# Side-chain edits in a minibinder against a Bacteroidales mobilization protein

The binder covered a largely helical surface of a mobilization protein from Bacteroidales, where aromatic and aliphatic side chains lay between polar and charged patches. The starting design, a 93-residue minibinder, met this surface with its second and third helices.

Target sequence: MQQRISALESQNEELVRQIETMEWTHREERTKFNEYMDKIQRYFPYVDKLLPLIDFCRNTLKFSERVVQELCKLKKVRLKGDFYSPEFNRKFRDESAAFSFEEDKNRKGHYHICMNDIPLVQWFRQKANEWRNCLGITPTKQDKRLKI

Starting binder sequence: SKEEEKELKKIVKEAKKELKKPYLKDLMNPLYHYYKQGGKQNTRNLIALQFAFIKNFEIEIKKGKKLSKEEKKDLKIAIKYMKKIIKFLEENN

Folding the sequences together gives this model.
Amino acid sequence: MQQRISALESQNEELVRQIETMEWTHREERTKFNEYMDKIQRYFPYVDKLLPLIDFCRNTLKFSERVVQELCKLKKVRLKGDFYSPEFNRKFRDESAAFSFEEDKNRKGHYHICMNDIPLVQWFRQKANEWRNCLGITPTKQDKRLKI
Amino acid sequence: SKEEEKELKKIVKEAKKELKKPYLKDLMNPLYHYYKQGGKQNTRNLIALQFAFIKNFEIEIKKGKKLSKEEKKDLKIAIKYMKKIIKFLEENN
């Protein structure tokens, strides 16, 4: 009994050391990554705008990495599906949606995501208005919380 | 693996030898460190960013009006090595 308790305590101490080592290593690697991104941003100041678009496509729209890569090549990607809008907290269907990253005509180096050749936020707002009109619901003043 | 790290380090070293512009060399320097971190999301971000850089360099070369012949050549070399790095990352992740 006592030797078993001592062995478990020794195993637990080793696990704690391993976790602390992993946390230190992970923190150092994250610091190195941030330094790399800072250097990239110095040479490519619009990178700050691309990373949020990539994260939005991946994490909110649930696009595959292949689709994200094609968008970064500035290609149109045609998809069929239900697309989530954070502003309206619902999905809107399109059978053949053409997505692209487009440069802002007034702000060089600033990109936004387009769907069917209009900004995605605008497309969602048009669809939300169509949906409300079909149901007979008038817009409320609470419809302004979209952030991208 | 150590073999994969060695191969990436070799690609980066070759790129730095051919590139003349310091900022292009700097783009190559940190990639080895971020590959070593692993993590599928960091690798995916690096691949996506390399595609974006390649496209931006291709646009700059095509516009061409303020770039010297040497600057265009240096950008083409950067594109070449970024494509090699993408291929390496895709094959090993």

All structures and binding outcomes described here were computed rather than measured. Each step edited the best design so far, termed the parent sequence, and was compared with it.

## Step 1: L27M, N42T and F51Q

The binder carrying L27M, N42T and F51Q showed a predicted loss of affinity relative to the parent sequence. Binder L27, in helix 2, had rested against target I40 and F44. In helix 3, F51 had lain along target Q69 and K73, while N42 had no stable partner. The variant could not be placed reliably on the target, leaving the cause unresolved. The edits were dropped.

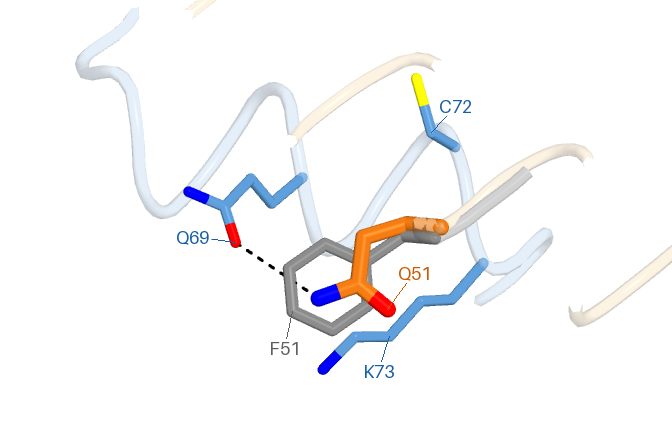
F51Q near target Q69, C72 and K73, with the old side chain gray, the new one orange and target residues blue. Throughout, dashed lines are the polar contacts of just the one model drawn; only those that persist from model to model count as bonds in the text.

## Step 2: F51I, K55R and E90D

F51I, K55R and E90D likely made a poorer binder than the parent sequence. Binder K55 had leaned on target K73 and L74, and E90, in helix 4, had only grazed target Q69. The edits preserved hydrophobicity or charge but altered shape and reach. No dependable pose emerged to show which mattered, and none was kept.

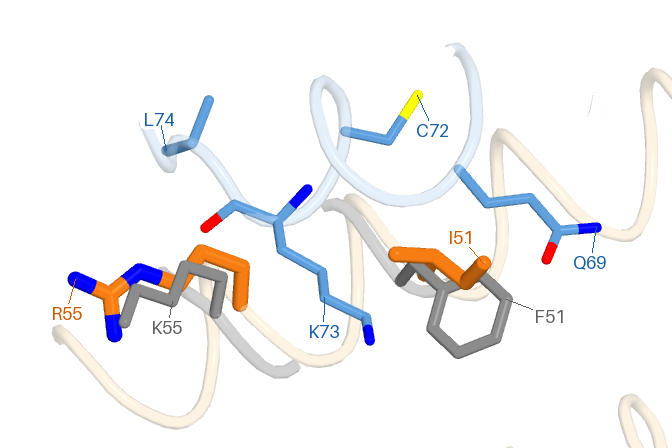
F51I and K55R near target Q69, C72, K73 and L74.

## Step 3: F57I

For the F57I variant, the predicted strength of binding persisted. Isoleucine took over the ring's contact between binder helix 3 and target F44, suggesting that an aliphatic group could serve here. Binder D26 gained a salt bridge to target K39, and L27 a backbone hydrogen bond to target Y36, without evident benefit. F57 was retained.

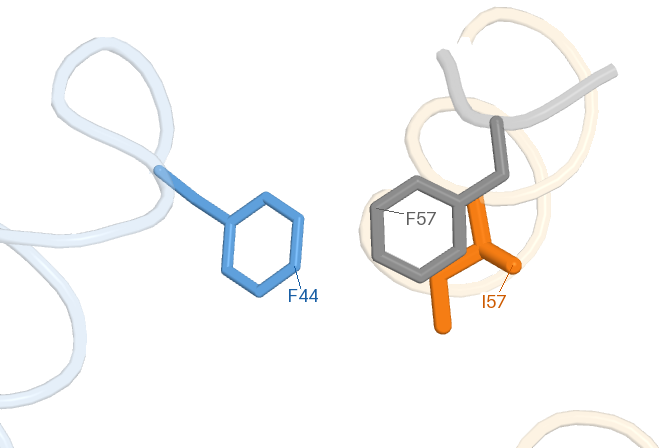
F57I beside target F44.

## Step 4: Y23E, Y34R and I47V

The binder bearing Y23E, Y34R and I47V was predicted to engage the target far less tightly than the parent sequence. Binder Y23 and Y34, both in helix 2, had met target Y43 and F33, respectively, and I47 had met target Q69. Exchanging rings for charges may have removed useful aromatic packing, although the new pose was too uncertain to confirm this. The set was discarded.

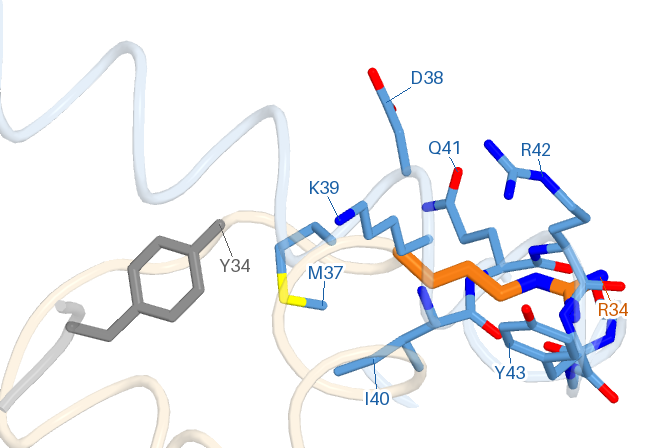
Y34R with target residues M37 through P45, the variant overlaid on the earlier design's pose.

## Step 5: N42I

With N42I, the binder was expected to bind about as before. Isoleucine gave this previously unengaged helix 3 position a contact with target E29, and binder Y23 reached target F44. A hydrocarbon side chain may have had little to gain beside a charged glutamate. N42 stayed.

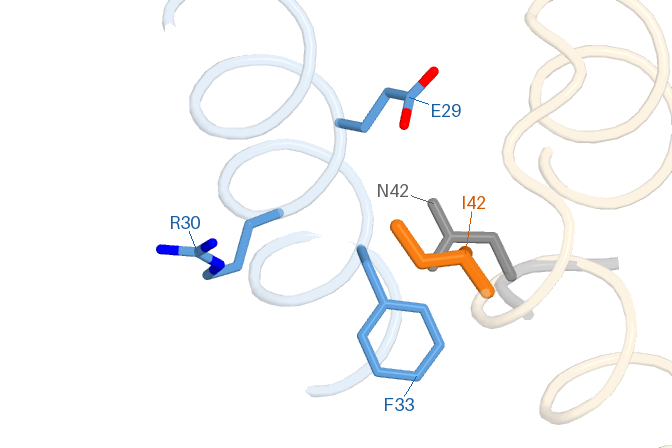
N42I near target E29, R30 and F33.

## Step 6: L31F, A48V and K55E

L31F, A48V and K55E were predicted to compromise binding severely. Binder L31 had contacted target Y36, and A48 had sat at the edge of contact with target I54 and C72. Added bulk at either site, or the charge reversal beside target K73, could have disturbed the fit, but no credible complex was obtained to distinguish them. The parent sequence stood.

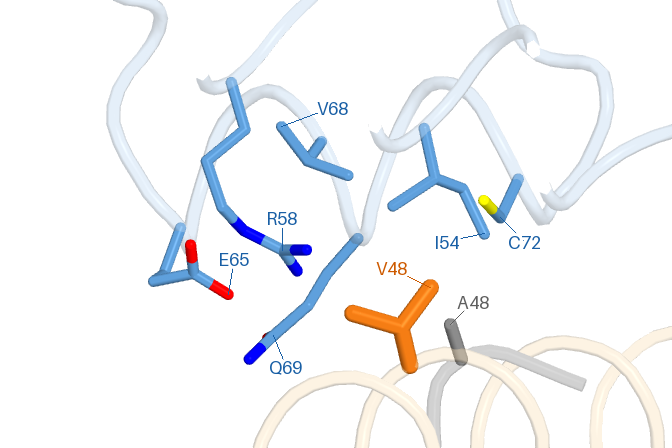
A48V among target I54, R58, E65, V68, Q69 and C72.

## Step 7: Y23A, L27F and K55Q

Relative to the parent sequence, the binder carrying Y23A, L27F and K55Q showed a large computed loss of affinity. The edits removed the ring next to target Y43, enlarged the side chain facing target I40 and F44, and neutralized the lysine near target K73. Poorer packing along helix 2 was plausible, but the binding mode was undetermined. None was adopted.

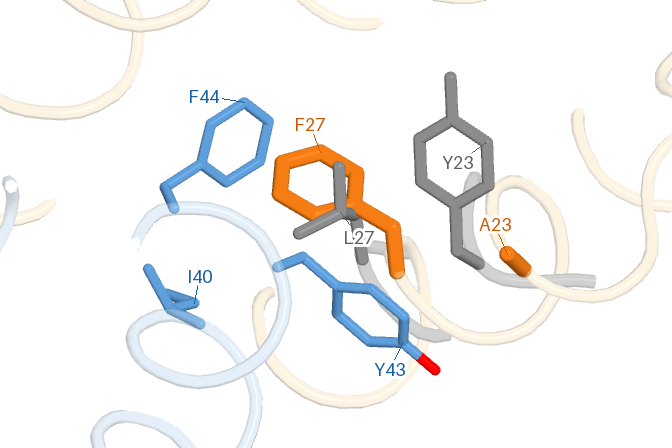
L27F and Y23A near target I40, Y43 and F44, the variant overlaid on the earlier design's pose.

## Step 8: Q37Y

Q37Y likely left the binder on par with the parent sequence. Binder Q37, in helix 2, had lain against target E29 and hydrogen-bonded to its backbone, whereas tyrosine only brushed that residue. The bond therefore appeared to contribute little in this design. The edit was not carried forward.

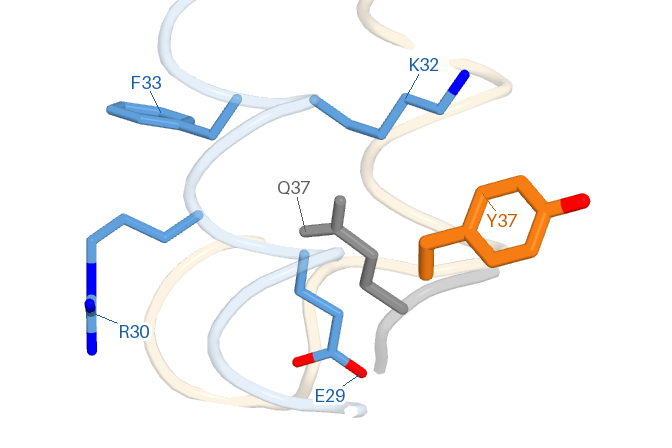
Q37Y near target E29, R30, K32 and F33.

## Step 9: N56H

For the N56H variant, the predicted strength of binding grew. The asparagine in binder helix 3 had both touched and hydrogen-bonded to target Y46, and histidine kept the contact without the bond. Its flat ring may have fitted the tyrosine better. Binder Y23 also reached target F44, but that had happened in step 5 without benefit. This variant became the parent sequence.

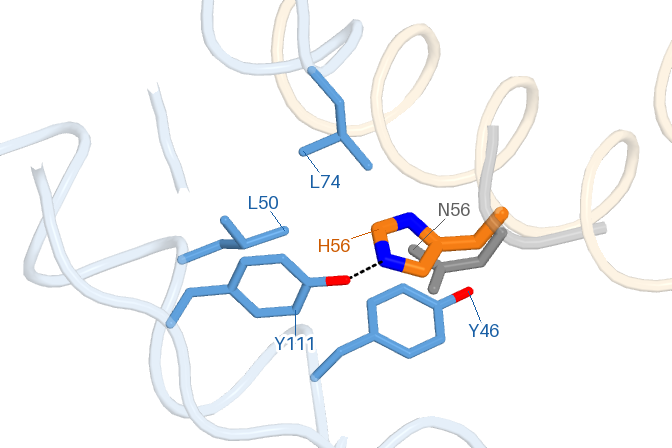
N56H among target Y46, L50, L74 and Y111.

## Step 10: N45L, L49F and F53Q

The binder bearing N45L, L49F and F53Q was modelled as engaging the target much less tightly than the parent sequence. In binder helix 3, N45 had hydrogen-bonded to target R58, L49 had met target L51, and F53 had nestled against target I40, F44 and V47. Leucine cannot make that side-chain bond, and glutamine is a poor match for a hydrophobic patch. Either might have contributed, though the pose was unresolved. The edits were set aside.

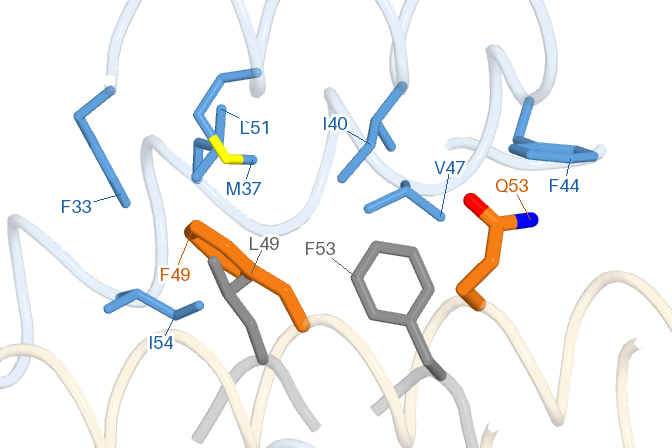
L49F and F53Q near target F33, M37, I40, F44, V47, L51 and I54.

## Step 11: P30F, H33Y and F51N

With P30F, H33Y and F51N, the binder was predicted to bind far more avidly. In helix 2, P30 had touched only target Y36, whereas phenylalanine also reached M37 and I40. Binder H33 had skimmed target E29 and K32, whereas tyrosine settled against target K32, F33 and Y36. In helix 3, N51 hydrogen-bonded to target Q69 and preserved the contact with K73.

Elsewhere, binder N29 and Q37 gained hydrogen bonds to target Y36 and R30, respectively, and binder Y34 reached target M37. Wider aromatic coverage, a polar partner for Q69 and removal of a proline from the helix could all have helped, but no edit was tested alone. All three entered the parent sequence.

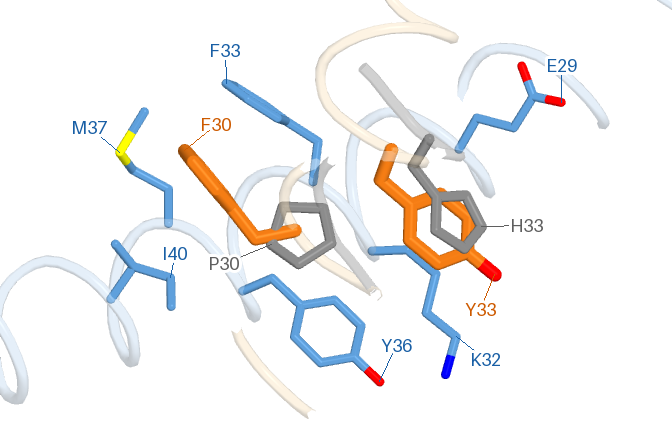
P30F and H33Y near target E29, K32, F33, Y36, M37 and I40.

## Step 12: D26I, F53V and H56R

D26I, F53V and H56R were expected to impair binding greatly. Binder D26 had contacted target Y36 and hydrogen-bonded to Y43, whereas isoleucine lay against K39 and Y43 without the bond. Binder F53 had spanned target I40, F44, Y46 and V47, but valine scarcely reached the last two.

In the parent sequence, H56 now also touched and hydrogen-bonded to target Y111. Arginine gave this up, kept Y46 and formed a salt bridge with target E103, which apparently did not offset the losses. The edits were dropped.

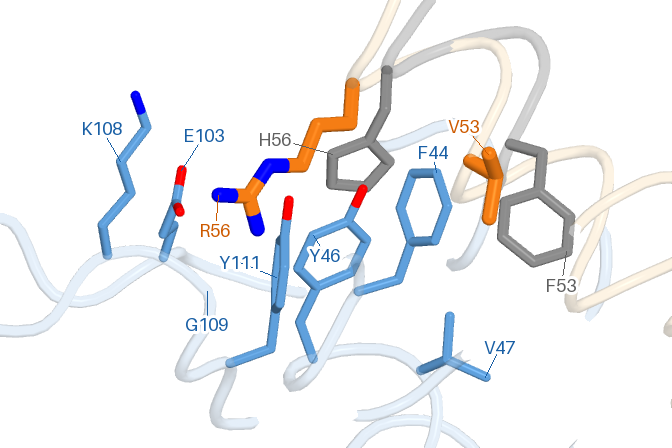
H56R and F53V near target F44, Y46, V47, E103, K108, G109 and Y111.

## Step 13: Y33D, K36L and A48W

The binder carrying Y33D, K36L and A48W showed a steep predicted fall in affinity against the parent sequence. The edits removed the ring lying against target K32, F33 and Y36, and the lysine forming a salt bridge with target E29. Tryptophan may also have crowded the site where binder A48 touched target C72 and made a backbone hydrogen bond with Q69. Without a trustworthy pose these remained conjectures. None was kept.

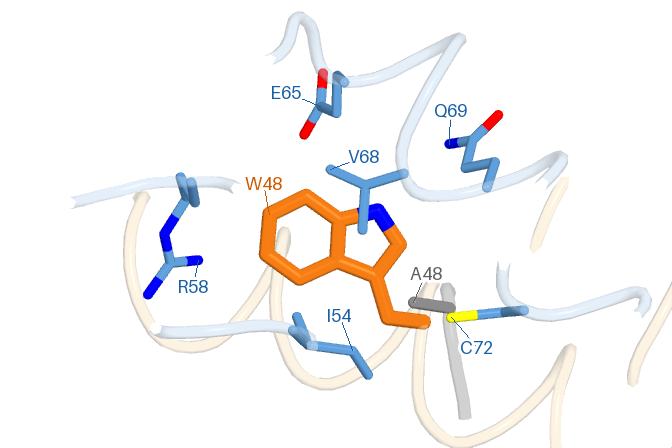
A48W among target I54, R58, E65, V68, Q69 and C72.

## Step 14: Q37R, F53Q and K55E

Q37R, F53Q and K55E likely made a much poorer binder than the parent sequence. Binder R37 stayed against target F33 but lacked glutamine's hydrogen bond to R30. Binder Q53 touched target F44 and hydrogen-bonded to Y46 but lost I40 and V47. Binder E55 formed a salt bridge with target K73 while leaving L74, and D26 separated from target Y43. The new polar bonds seemingly did not repay what was lost, and the parent sequence was retained.

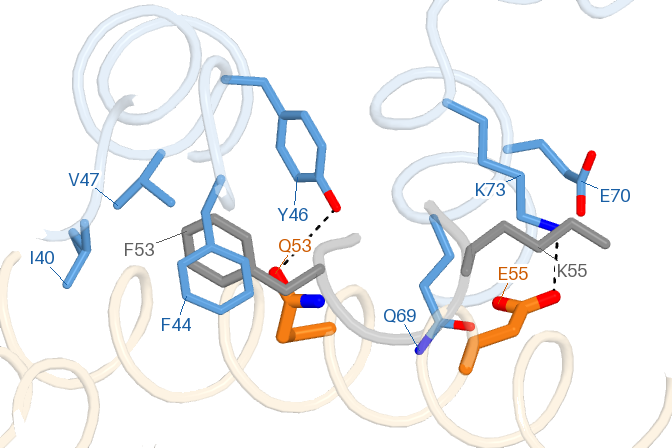
F53Q and K55E near target I40, F44, Y46, V47, Q69, E70 and K73.

## Step 15: L49V, F53I and H56E

For the variant with L49V, F53I and H56E, the computed strength of binding shrank sharply. Binder V49 kept target L51 and added V47, but both I53 and L27 lost touch with target I40. Binder E56 retained the contact with target Y46 and the hydrogen bond to Y111, while bringing a negative charge close to target E103. Repulsion and thinner hydrophobic coverage may both have contributed. The edits were not adopted.

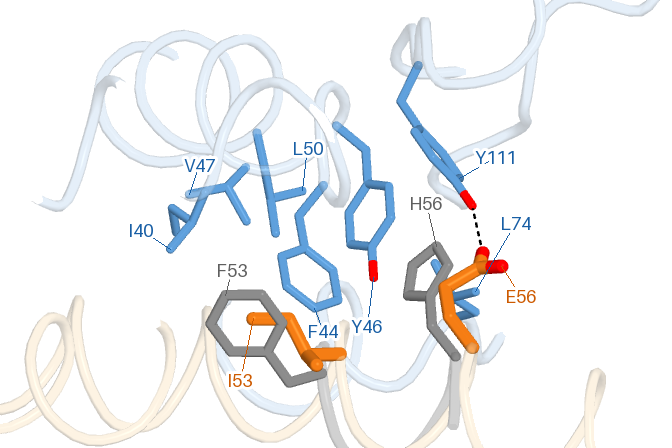
H56E and F53I near target I40, F44, Y46, V47, L50, L74 and Y111.

## The resulting design

The best design came from step 11 and carried P30F, H33Y, F51N and N56H. It was predicted to bind far better than the starting design, and its interface was modelled with confidence.

Final binder sequence: SKEEEKELKKIVKEAKKELKKPYLKDLMNFLYYYYKQGGKQNTRNLIALQNAFIKHFEIEIKKGKKLSKEEKKDLKIAIKYMKKIIKFLEENN

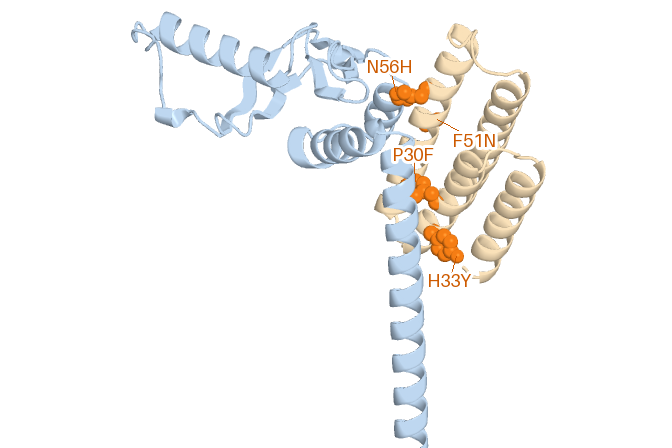
The final complex, with the target pale blue, the binder pale orange and side chains that differ from the start as orange spheres.

## What the predictions favored

The predictions favored broad aromatic coverage of target F33, Y36, M37, I40, Y43, F44 and V47, supplied by binder Y23, F30, Y33, Y34 and F53 and supported by L27 and L49. Binder position 57 accepted phenylalanine or isoleucine. Histidine at binder position 56, beside target Y46 and Y111, was the only edit to improve predicted binding on its own.

Around this core, the favored design paired binder D26 with target Y43, K36 with E29, N45 with R58 and N51 with Q69. It kept a small alanine at binder position 48 and lysine at 55.

Changes to avoid appeared to include smaller or polar residues at binder position 53, loss of the helix 2 tyrosines, added bulk at 48 and a charged residue at 56. Each was tested only alongside other edits, so these cautions remained inferences. New salt bridges did not rescue predicted binding in variants that also gave up hydrophobic contact.